# Minibinder substitutions against a Leclercia VOC family protein

Target, a VOC family protein from Leclercia (possibly one domain of it): MKKTDCHGCAFRIESQTVPQAHVSLGGVRAGESSFLKENKMMAVTTGVQHIGLAVSKLEESAAFFTRILGWEEVKRREDYPAIFVRDNALTITLWKTQTDDPVEFNRKTNVGLHHLALRVENKADLFQLLEVLKANQIEIEFEPTVIREGPSMHMMCYDPSGIRIEFYYPGQG

Starting binder, 82 residues: SEALVAEAVAAVLRLAVAEASDEPRVYRVPFNDEDGDDEDPDRPRLIVIAYRDGGAYYANIAAWSRSEGRWRRRRVRLPPPQ

Predicted structure:
Amino acid sequence: MKKTDCHGCAFRIESQTVPQAHVSLGGVRAGESSFLKENKMMAVTTGVQHIGLAVSKLEESAAFFTRILGWEEVKRREDYPAIFVRDNALTITLWKTQTDDPVEFNRKTNVGLHHLALRVENKADLFQLLEVLKANQIEIEFEPTVIREGPSMHMMCYDPSGIRIEFYYPGQG
Amino acid sequence: SEALVAEAVAAVLRLAVAEASDEPRVYRVPFNDEDGDDEDPDRPRLIVIAYRDGGAYYANIAAWSRSEGRWRRRRVRLPPPQ
């Protein structure tokens, strides 16, 4: 880790190179995508409308999505209580557990959610997000790593209620 | 303050251009929290990653906004490295 004082400012700037691995940063295949818009076998459903999560720490879990991930709070119910958060595509509805002693999230013993995977559009954002998560004391299960031979990469953490969250860079496709 | 954050961003971006290479580089800048809300003075409030993509050079900037209580993100294109 390299520490550099900037000219004429009071800032201490720490920097380091990010492991480059064998995966190209931006390996885009030119000119291929739009020509394959043929009719395909269709599912009855066309996407996820929203995902409801039961959370033990409602305000903290909502802040994870809004303050750290940059999602927007779009609705709040005072009676349940519940908080709804949204990025540009997905709504997550967060519902407070109805007991003071909830059963904790456990992917190995509880039927339900094993994890939630959220897409990150480029590799640089994945590494930047790692640093933001660390700066906010989020529990990291593992840091960004290549999936098999790549180009996909992912990382895994836990929200404040202990729900397992994956951030997934799919590569170019 | 917002002026302090903008000054820190400018300093980091100048450094990112000067230190540019083929490898991505992450920059972390802690700020003094004069309001006393943060007990860790070394906690970064500005995180920048500088990298090449598609032949161009970019910086992705994540800065804690105290007035909004959230991290704000933007991407800027940097001058090409020498």

The binder starts with helix 1 and strand 1 against the target's N-terminal stretch, including Phe11 and Ile13. Strands 2 and 3 cover the target helix running through Ala124, Gln128 and Val132, while strand 4 reaches target residues Arg67 to Trp71. Every structure and binding verdict here comes from computation, not experiment. Each trial modifies the running best, initially the starting binder.

## Strand 2 and the target's N-terminal stretch

Trial 1, Asp53Glu, leaves computed binding about level and is not kept. On strand 2, the aspartate only grazes target Leu25, and the longer glutamate only grazes target Asn122. Neither acid has a firm partner.

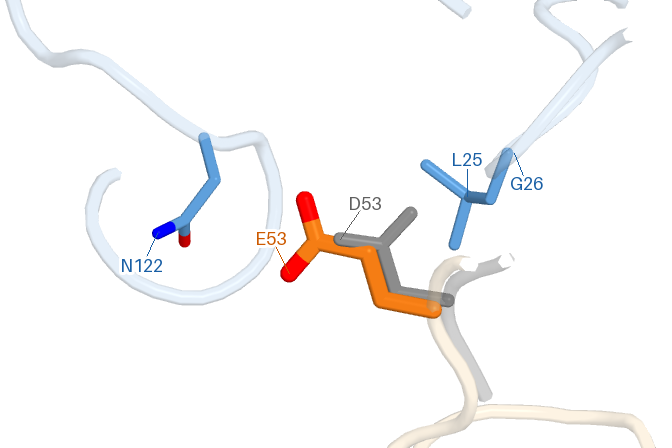
Asp53Glu near target Leu25, Gly26 and Asn122, with the old side chain gray, the new one orange and target residues blue. In every panel, a dashed line is a polar contact in that particular model; the text goes by what most predictions agree on, which may be fewer bonds.

In trial 2, Phe31Asn gives a poorer predicted binder. The loop phenylalanine packs against target Phe11, whereas the variant cannot be placed reliably. A small polar amide is probably a weak replacement for ring-to-ring packing.

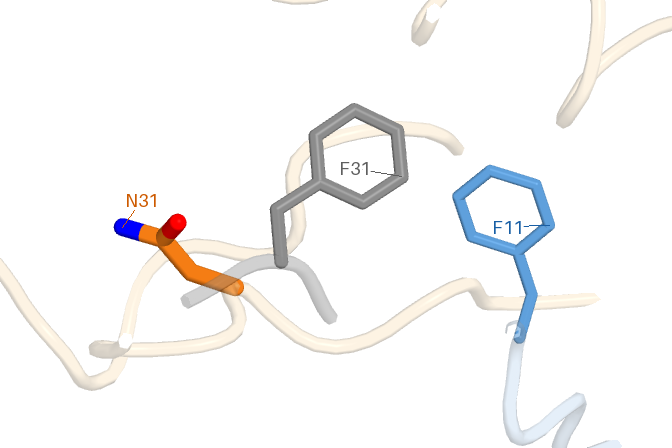
Phe31Asn beside target Phe11.

Trial 3, Arg28Phe/Arg52Leu, ranks about the same and is set aside. On strand 1, position 28 keeps its backbone pairing with target Glu14 but gives up a hydrogen bond to target Gln16 and a salt bridge to target Glu131. The ring rests against these residues and target Met1 and Ser15, which may compensate. Position 52 on strand 2 loses only a glancing contact with target Leu25.

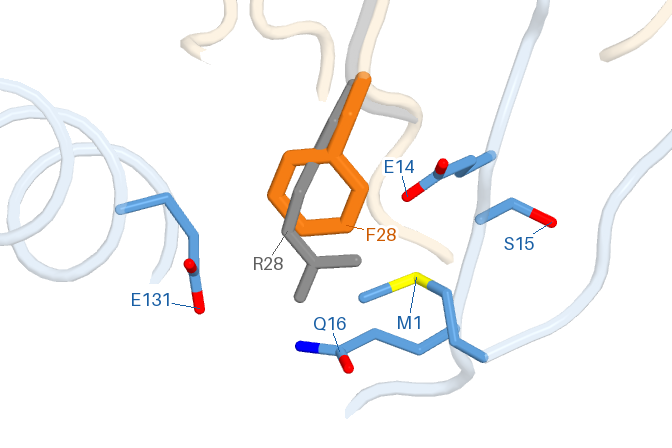
Arg28Phe among target Met1, Glu14, Ser15, Gln16 and Glu131.

With Ala8Arg/Tyr51Phe in trial 4, the modelled interaction holds steady, and the running best stands. Position 8 in helix 1 still touches target Phe11, although binder Leu4 and Glu7 no longer do. Position 51 on strand 2 still packs on target Ala124, suggesting that this contact needs no hydroxyl.

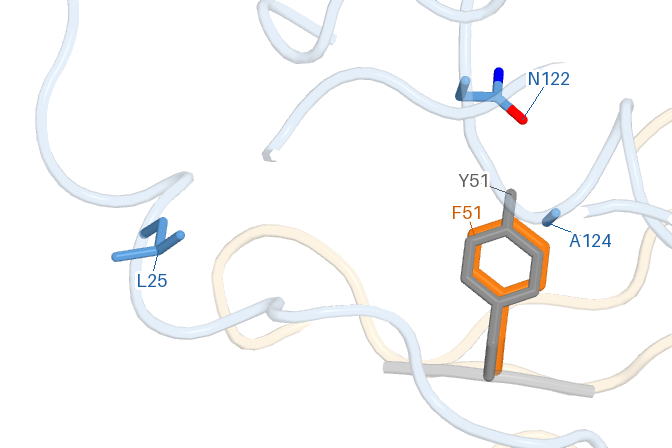
Tyr51Phe near target Leu25, Asn122 and Ala124.

## Loop, helix and sheet contacts across the site

Arg43Asn, trial 5, ranks lower. The loop arginine lies against target Ala135 and hydrogen-bonds to its backbone, near the end of a helix. The variant has no dependable pose, but asparagine may simply be too short to do the same.

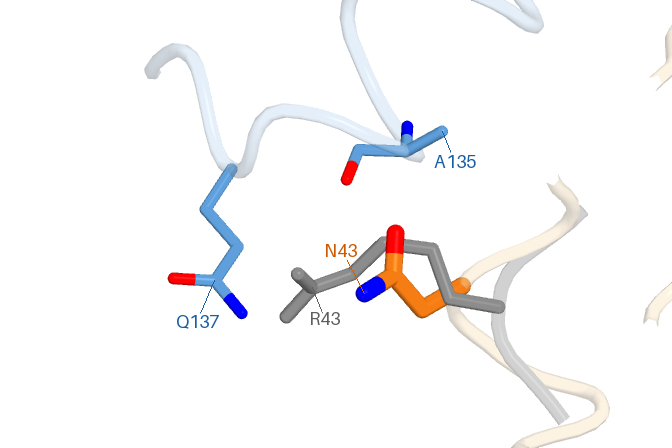
Arg43Asn near target Ala135 and Gln137.

Trial 6 combines Arg28Gly/Arg70Lys, and computed binding goes down. Glycine removes the side chain that meets target Gln16 and Glu131. On strand 4, lysine keeps the charge but lacks the guanidinium group that bonds to the backbone of target Gly70 and Trp71. The variant's placement is uncertain, and either substitution could be responsible.

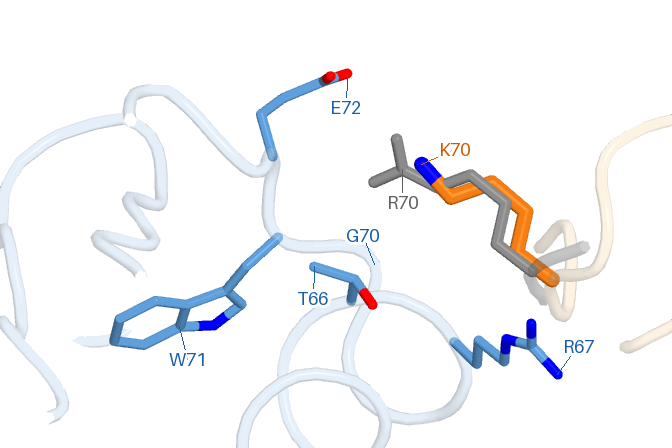
Arg70Lys beside target Thr66, Arg67, Gly70, Trp71 and Glu72.

In trial 7, Ala62Ser underperforms in silico. The strand 3 alanine packs against target Gln128, and no trustworthy pose emerges with serine. One possibility is that the added hydroxyl is enclosed without a good partner.

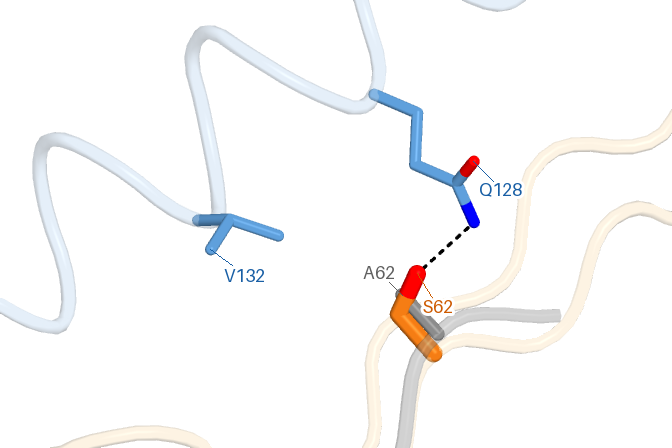
Ala62Ser near target Gln128 and Val132.

Leu4Phe/Val29Ile, trial 8, makes the modelled interaction weaker. Leu4 in helix 1 and Val29 on strand 1 both contact target Phe11, and the valine also meets target Ile13. Larger side chains might crowd this hydrophobic cluster, though the variant's pose is too uncertain to show it.

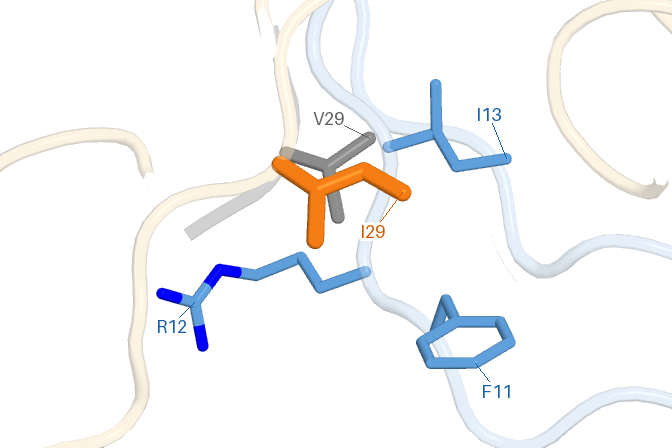
Val29Ile beside target Phe11, Arg12 and Ile13.

Trial 9, Arg25Trp/Asn60Gly, is a poorer predicted binder, with no settled pose. On strand 1, a bulky ring replaces the arginine lying along target Ser15 and Gln16. On strand 3, glycine removes the amide that hydrogen-bonds to target Asp125. The two effects cannot be separated.

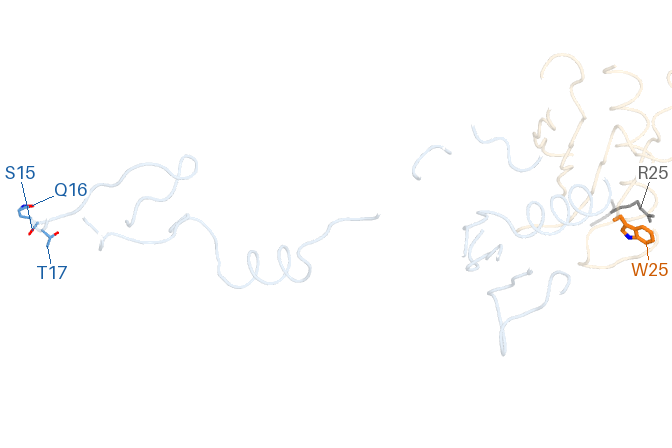
Arg25Trp near target Ser15, Gln16 and Thr17.

For Val26Thr/Val29Thr in trial 10, computed binding falls. These strand 1 valines pack against target Gln16 and against target Phe11 and Ile13, respectively. Threonine has a similar shape but swaps a methyl for a hydroxyl, so lost hydrophobic contact is plausible, with no reliable pose to confirm it. The starting binder remains the running best.

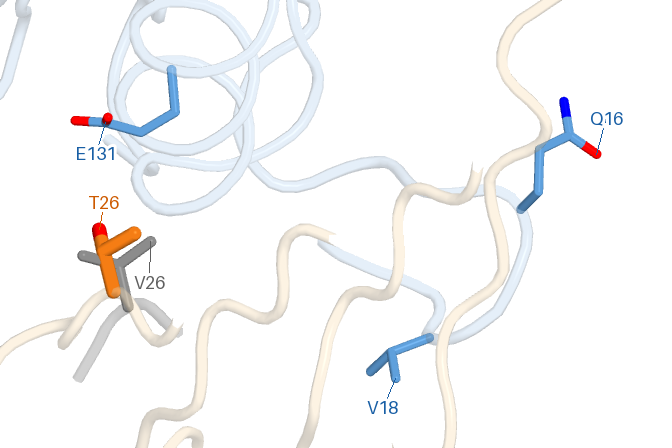
Val26Thr near target Gln16, Val18 and Glu131.

## The sheet facing target Asp125 and Arg67

In trial 11, Asn60Ser makes the modelled interaction stronger and becomes the running best. Asparagine hydrogen-bonds to target Asp125 but engages target Gln128 through the binder backbone, whereas the serine side chain bonds to both. Binder Ile49 also gains packing on target Phe127, and binder Arg73 engages target Gln128, while binder Ile47 loses its backbone bond to that glutamine. A shorter polar side chain appears to suit the spacing between sheet and helix.

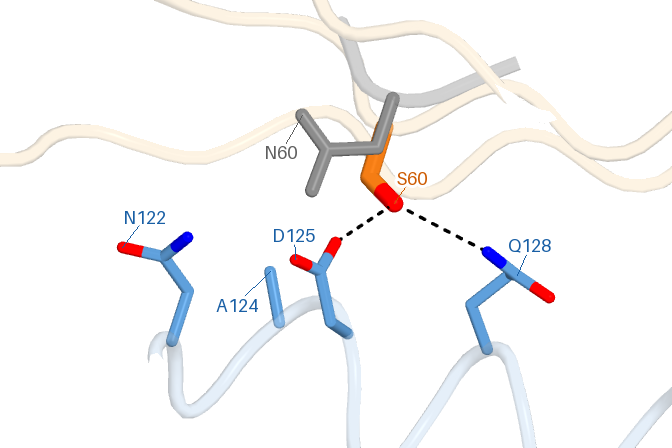
Asn60Ser beside target Asn122, Ala124, Asp125 and Gln128.

Trial 12, Asp53Val/Ser60Asn, ranks lower. Position 53 has no lasting target contact with either side chain. Asparagine restores the earlier bonding at position 60, and binder Ile49 loses target Phe127 while binder Arg73 loses its bond to target Gln128. This mirrors trial 11, making the reversion the likelier cause.

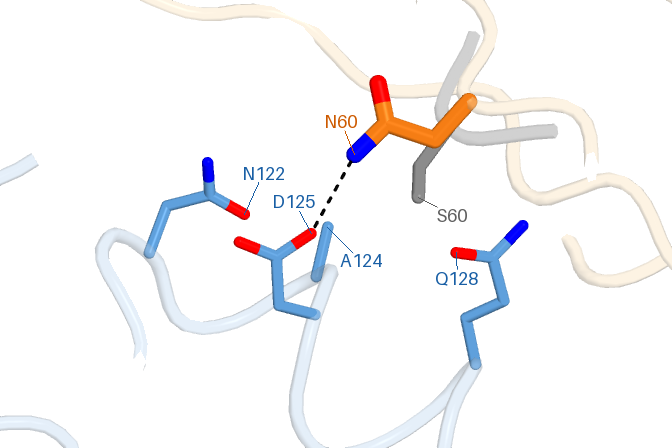
Ser60Asn beside target Asn122, Ala124, Asp125 and Gln128.

With Arg70Gln in trial 13, computed binding drops sharply. In the running best, this arginine packs on target Arg67 and Gly70, bonds to the backbone of target Gly70 and Trp71, and forms a salt bridge with target Glu72. Glutamine retains only the packing on target Arg67, and binder Gly69 loses its backbone bond to that residue too. Arginine's reach, charge and hydrogen-bond donors probably anchor this edge together.

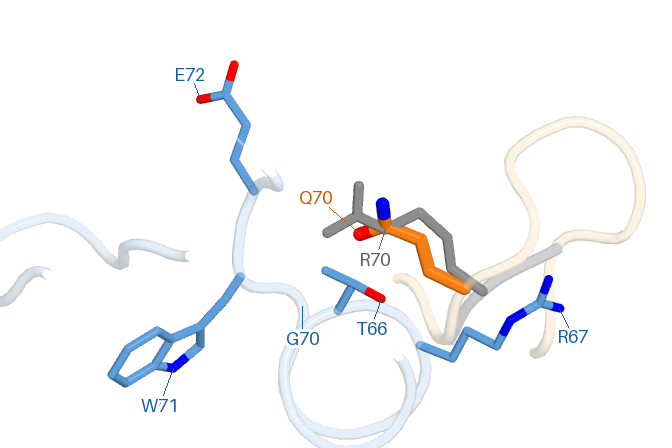
Arg70Gln beside target Thr66, Arg67, Gly70, Trp71 and Glu72.

## The outer strands, strand 2 and the loop after helix 1

Trial 14, Tyr27His/Ile47His, is a far poorer predicted binder. Tyr27 on strand 1 packs against target Ile13 and Ser15, and Ile47 on strand 2 against target Glu131 and Val132. Polar imidazoles may serve these packing roles badly, but the variant cannot be positioned with confidence, and neither substitution is tested alone.

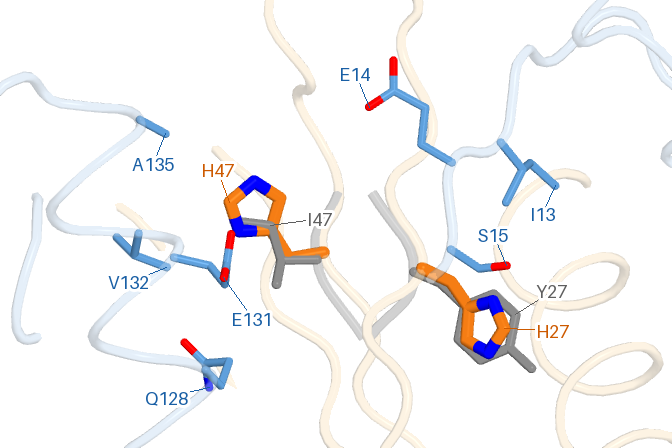
Ile47His and Tyr27His near target Ile13, Ser15, Glu131 and Val132, with the variant laid onto the earlier design's pose.

Tyr27Arg/Arg75Tyr, trial 15, underperforms in silico by a wide margin and yields no reliable pose. A charged chain replaces the ring against target Ile13, while strand 4 loses an arginine that just brushes target Asn122. Both trials replacing Tyr27 fare badly, which suggests that its packing matters, although each includes another substitution.

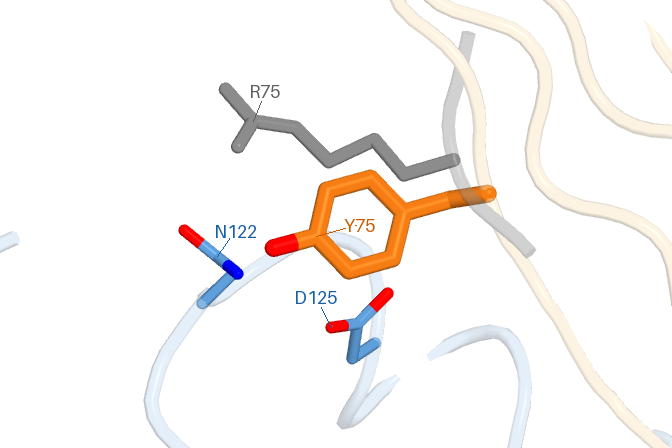
Arg75Tyr near target Asn122 and Asp125, with the variant laid onto the earlier design's pose.

In trial 16, Glu23Gln makes the modelled interaction weaker. The loop glutamate only skims target Thr17 and Gln20, and glutamine makes no persistent contact. Elsewhere, some hydrogen bonds appear, while binder Ile49 loses packing on target Phe127 and binder Arg70 on target Gly70. The local contacts do not explain the decline.

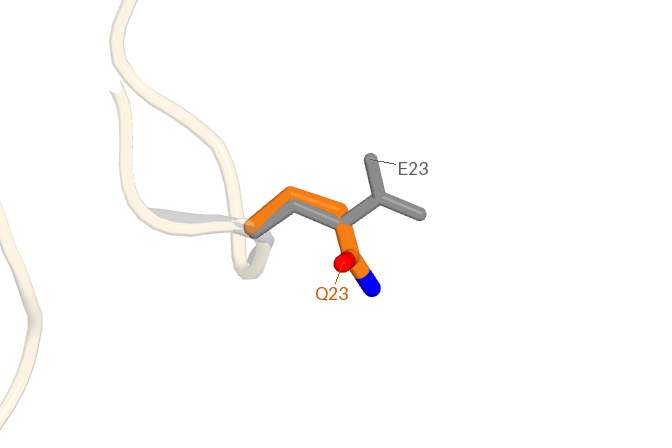
Glu23Gln, with the old binder laid onto the new pose and no target residue close enough to be drawn.

Trial 17, Tyr51Leu/Asp53Glu, ranks far higher and becomes the running best. On strand 2, leucine keeps the tyrosine's contact with target Ala124 and adds target Lys123. Where the aspartate had no stable partner, glutamate packs on target Lys123 and Tyr169, hydrogen-bonding to the lysine's backbone and to the tyrosine. Binder Tyr58 and Ser60 also gain packing on target Ala124, while a few contacts with the target's N-terminal stretch disappear.

Asp53Glu alone made little difference in trial 1, so its new contacts seem to depend on Leu51, Ser60 or both. The smaller leucine may let the strand approach the target, but it is never tested alone.

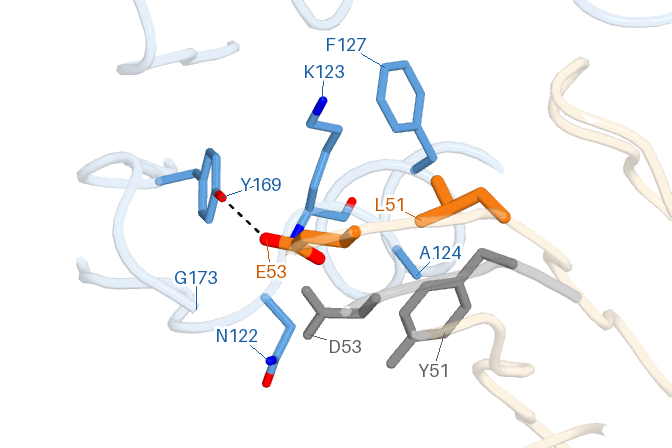
Asp53Glu and Tyr51Leu near target Asn122, Lys123, Ala124, Phe127 and Tyr169.

## What the target wants from a binder

The overall best carries Tyr51Leu/Asp53Glu/Asn60Ser and is a far better predicted binder than the start: SEALVAEAVAAVLRLAVAEASDEPRVYRVPFNDEDGDDEDPDRPRLIVIALREGGAYYASIAAWSRSEGRWRRRRVRLPPPQ

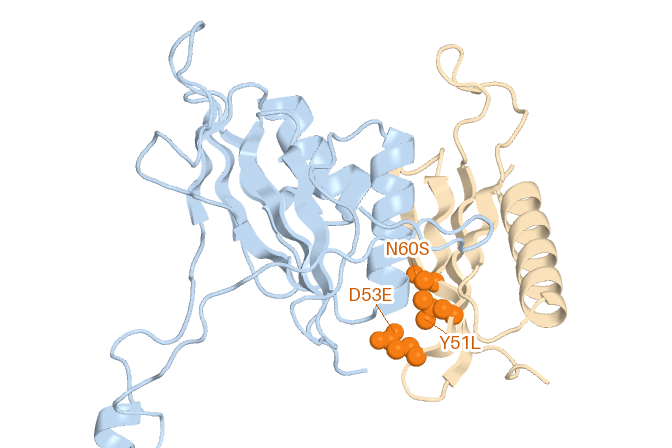
The final complex, with the target pale blue, the binder pale orange and the side chains that differ from the start as orange spheres.

The predictions favor a sheet laid against the target helix from Lys123 to Ala135. Nonpolar binder residues Ile47, Ile49, Leu51 and Ala62 supply packing, and a short hydroxyl at position 60 links target Asp125 and Gln128. In that setting, glutamate at binder position 53 reaches target Lys123 and Tyr169.

Around this core, the predictions favor arginine at binder position 70, for the target backbone and Glu72, and at 43, for the backbone of target Ala135. In the final model, binder Trp71 packs on target Val132, Arg73 bonds to target Gln128, and Arg75 pairs with target Asp125, though none of these is tested alone.

The single substitutions to avoid are shorter amides at binder positions 43 and 70, serine at 62, asparagine in place of Phe31 and, for unclear reasons, glutamine at 23. Paired substitutions argue more tentatively for keeping binder Tyr27, Val29 and Ile47.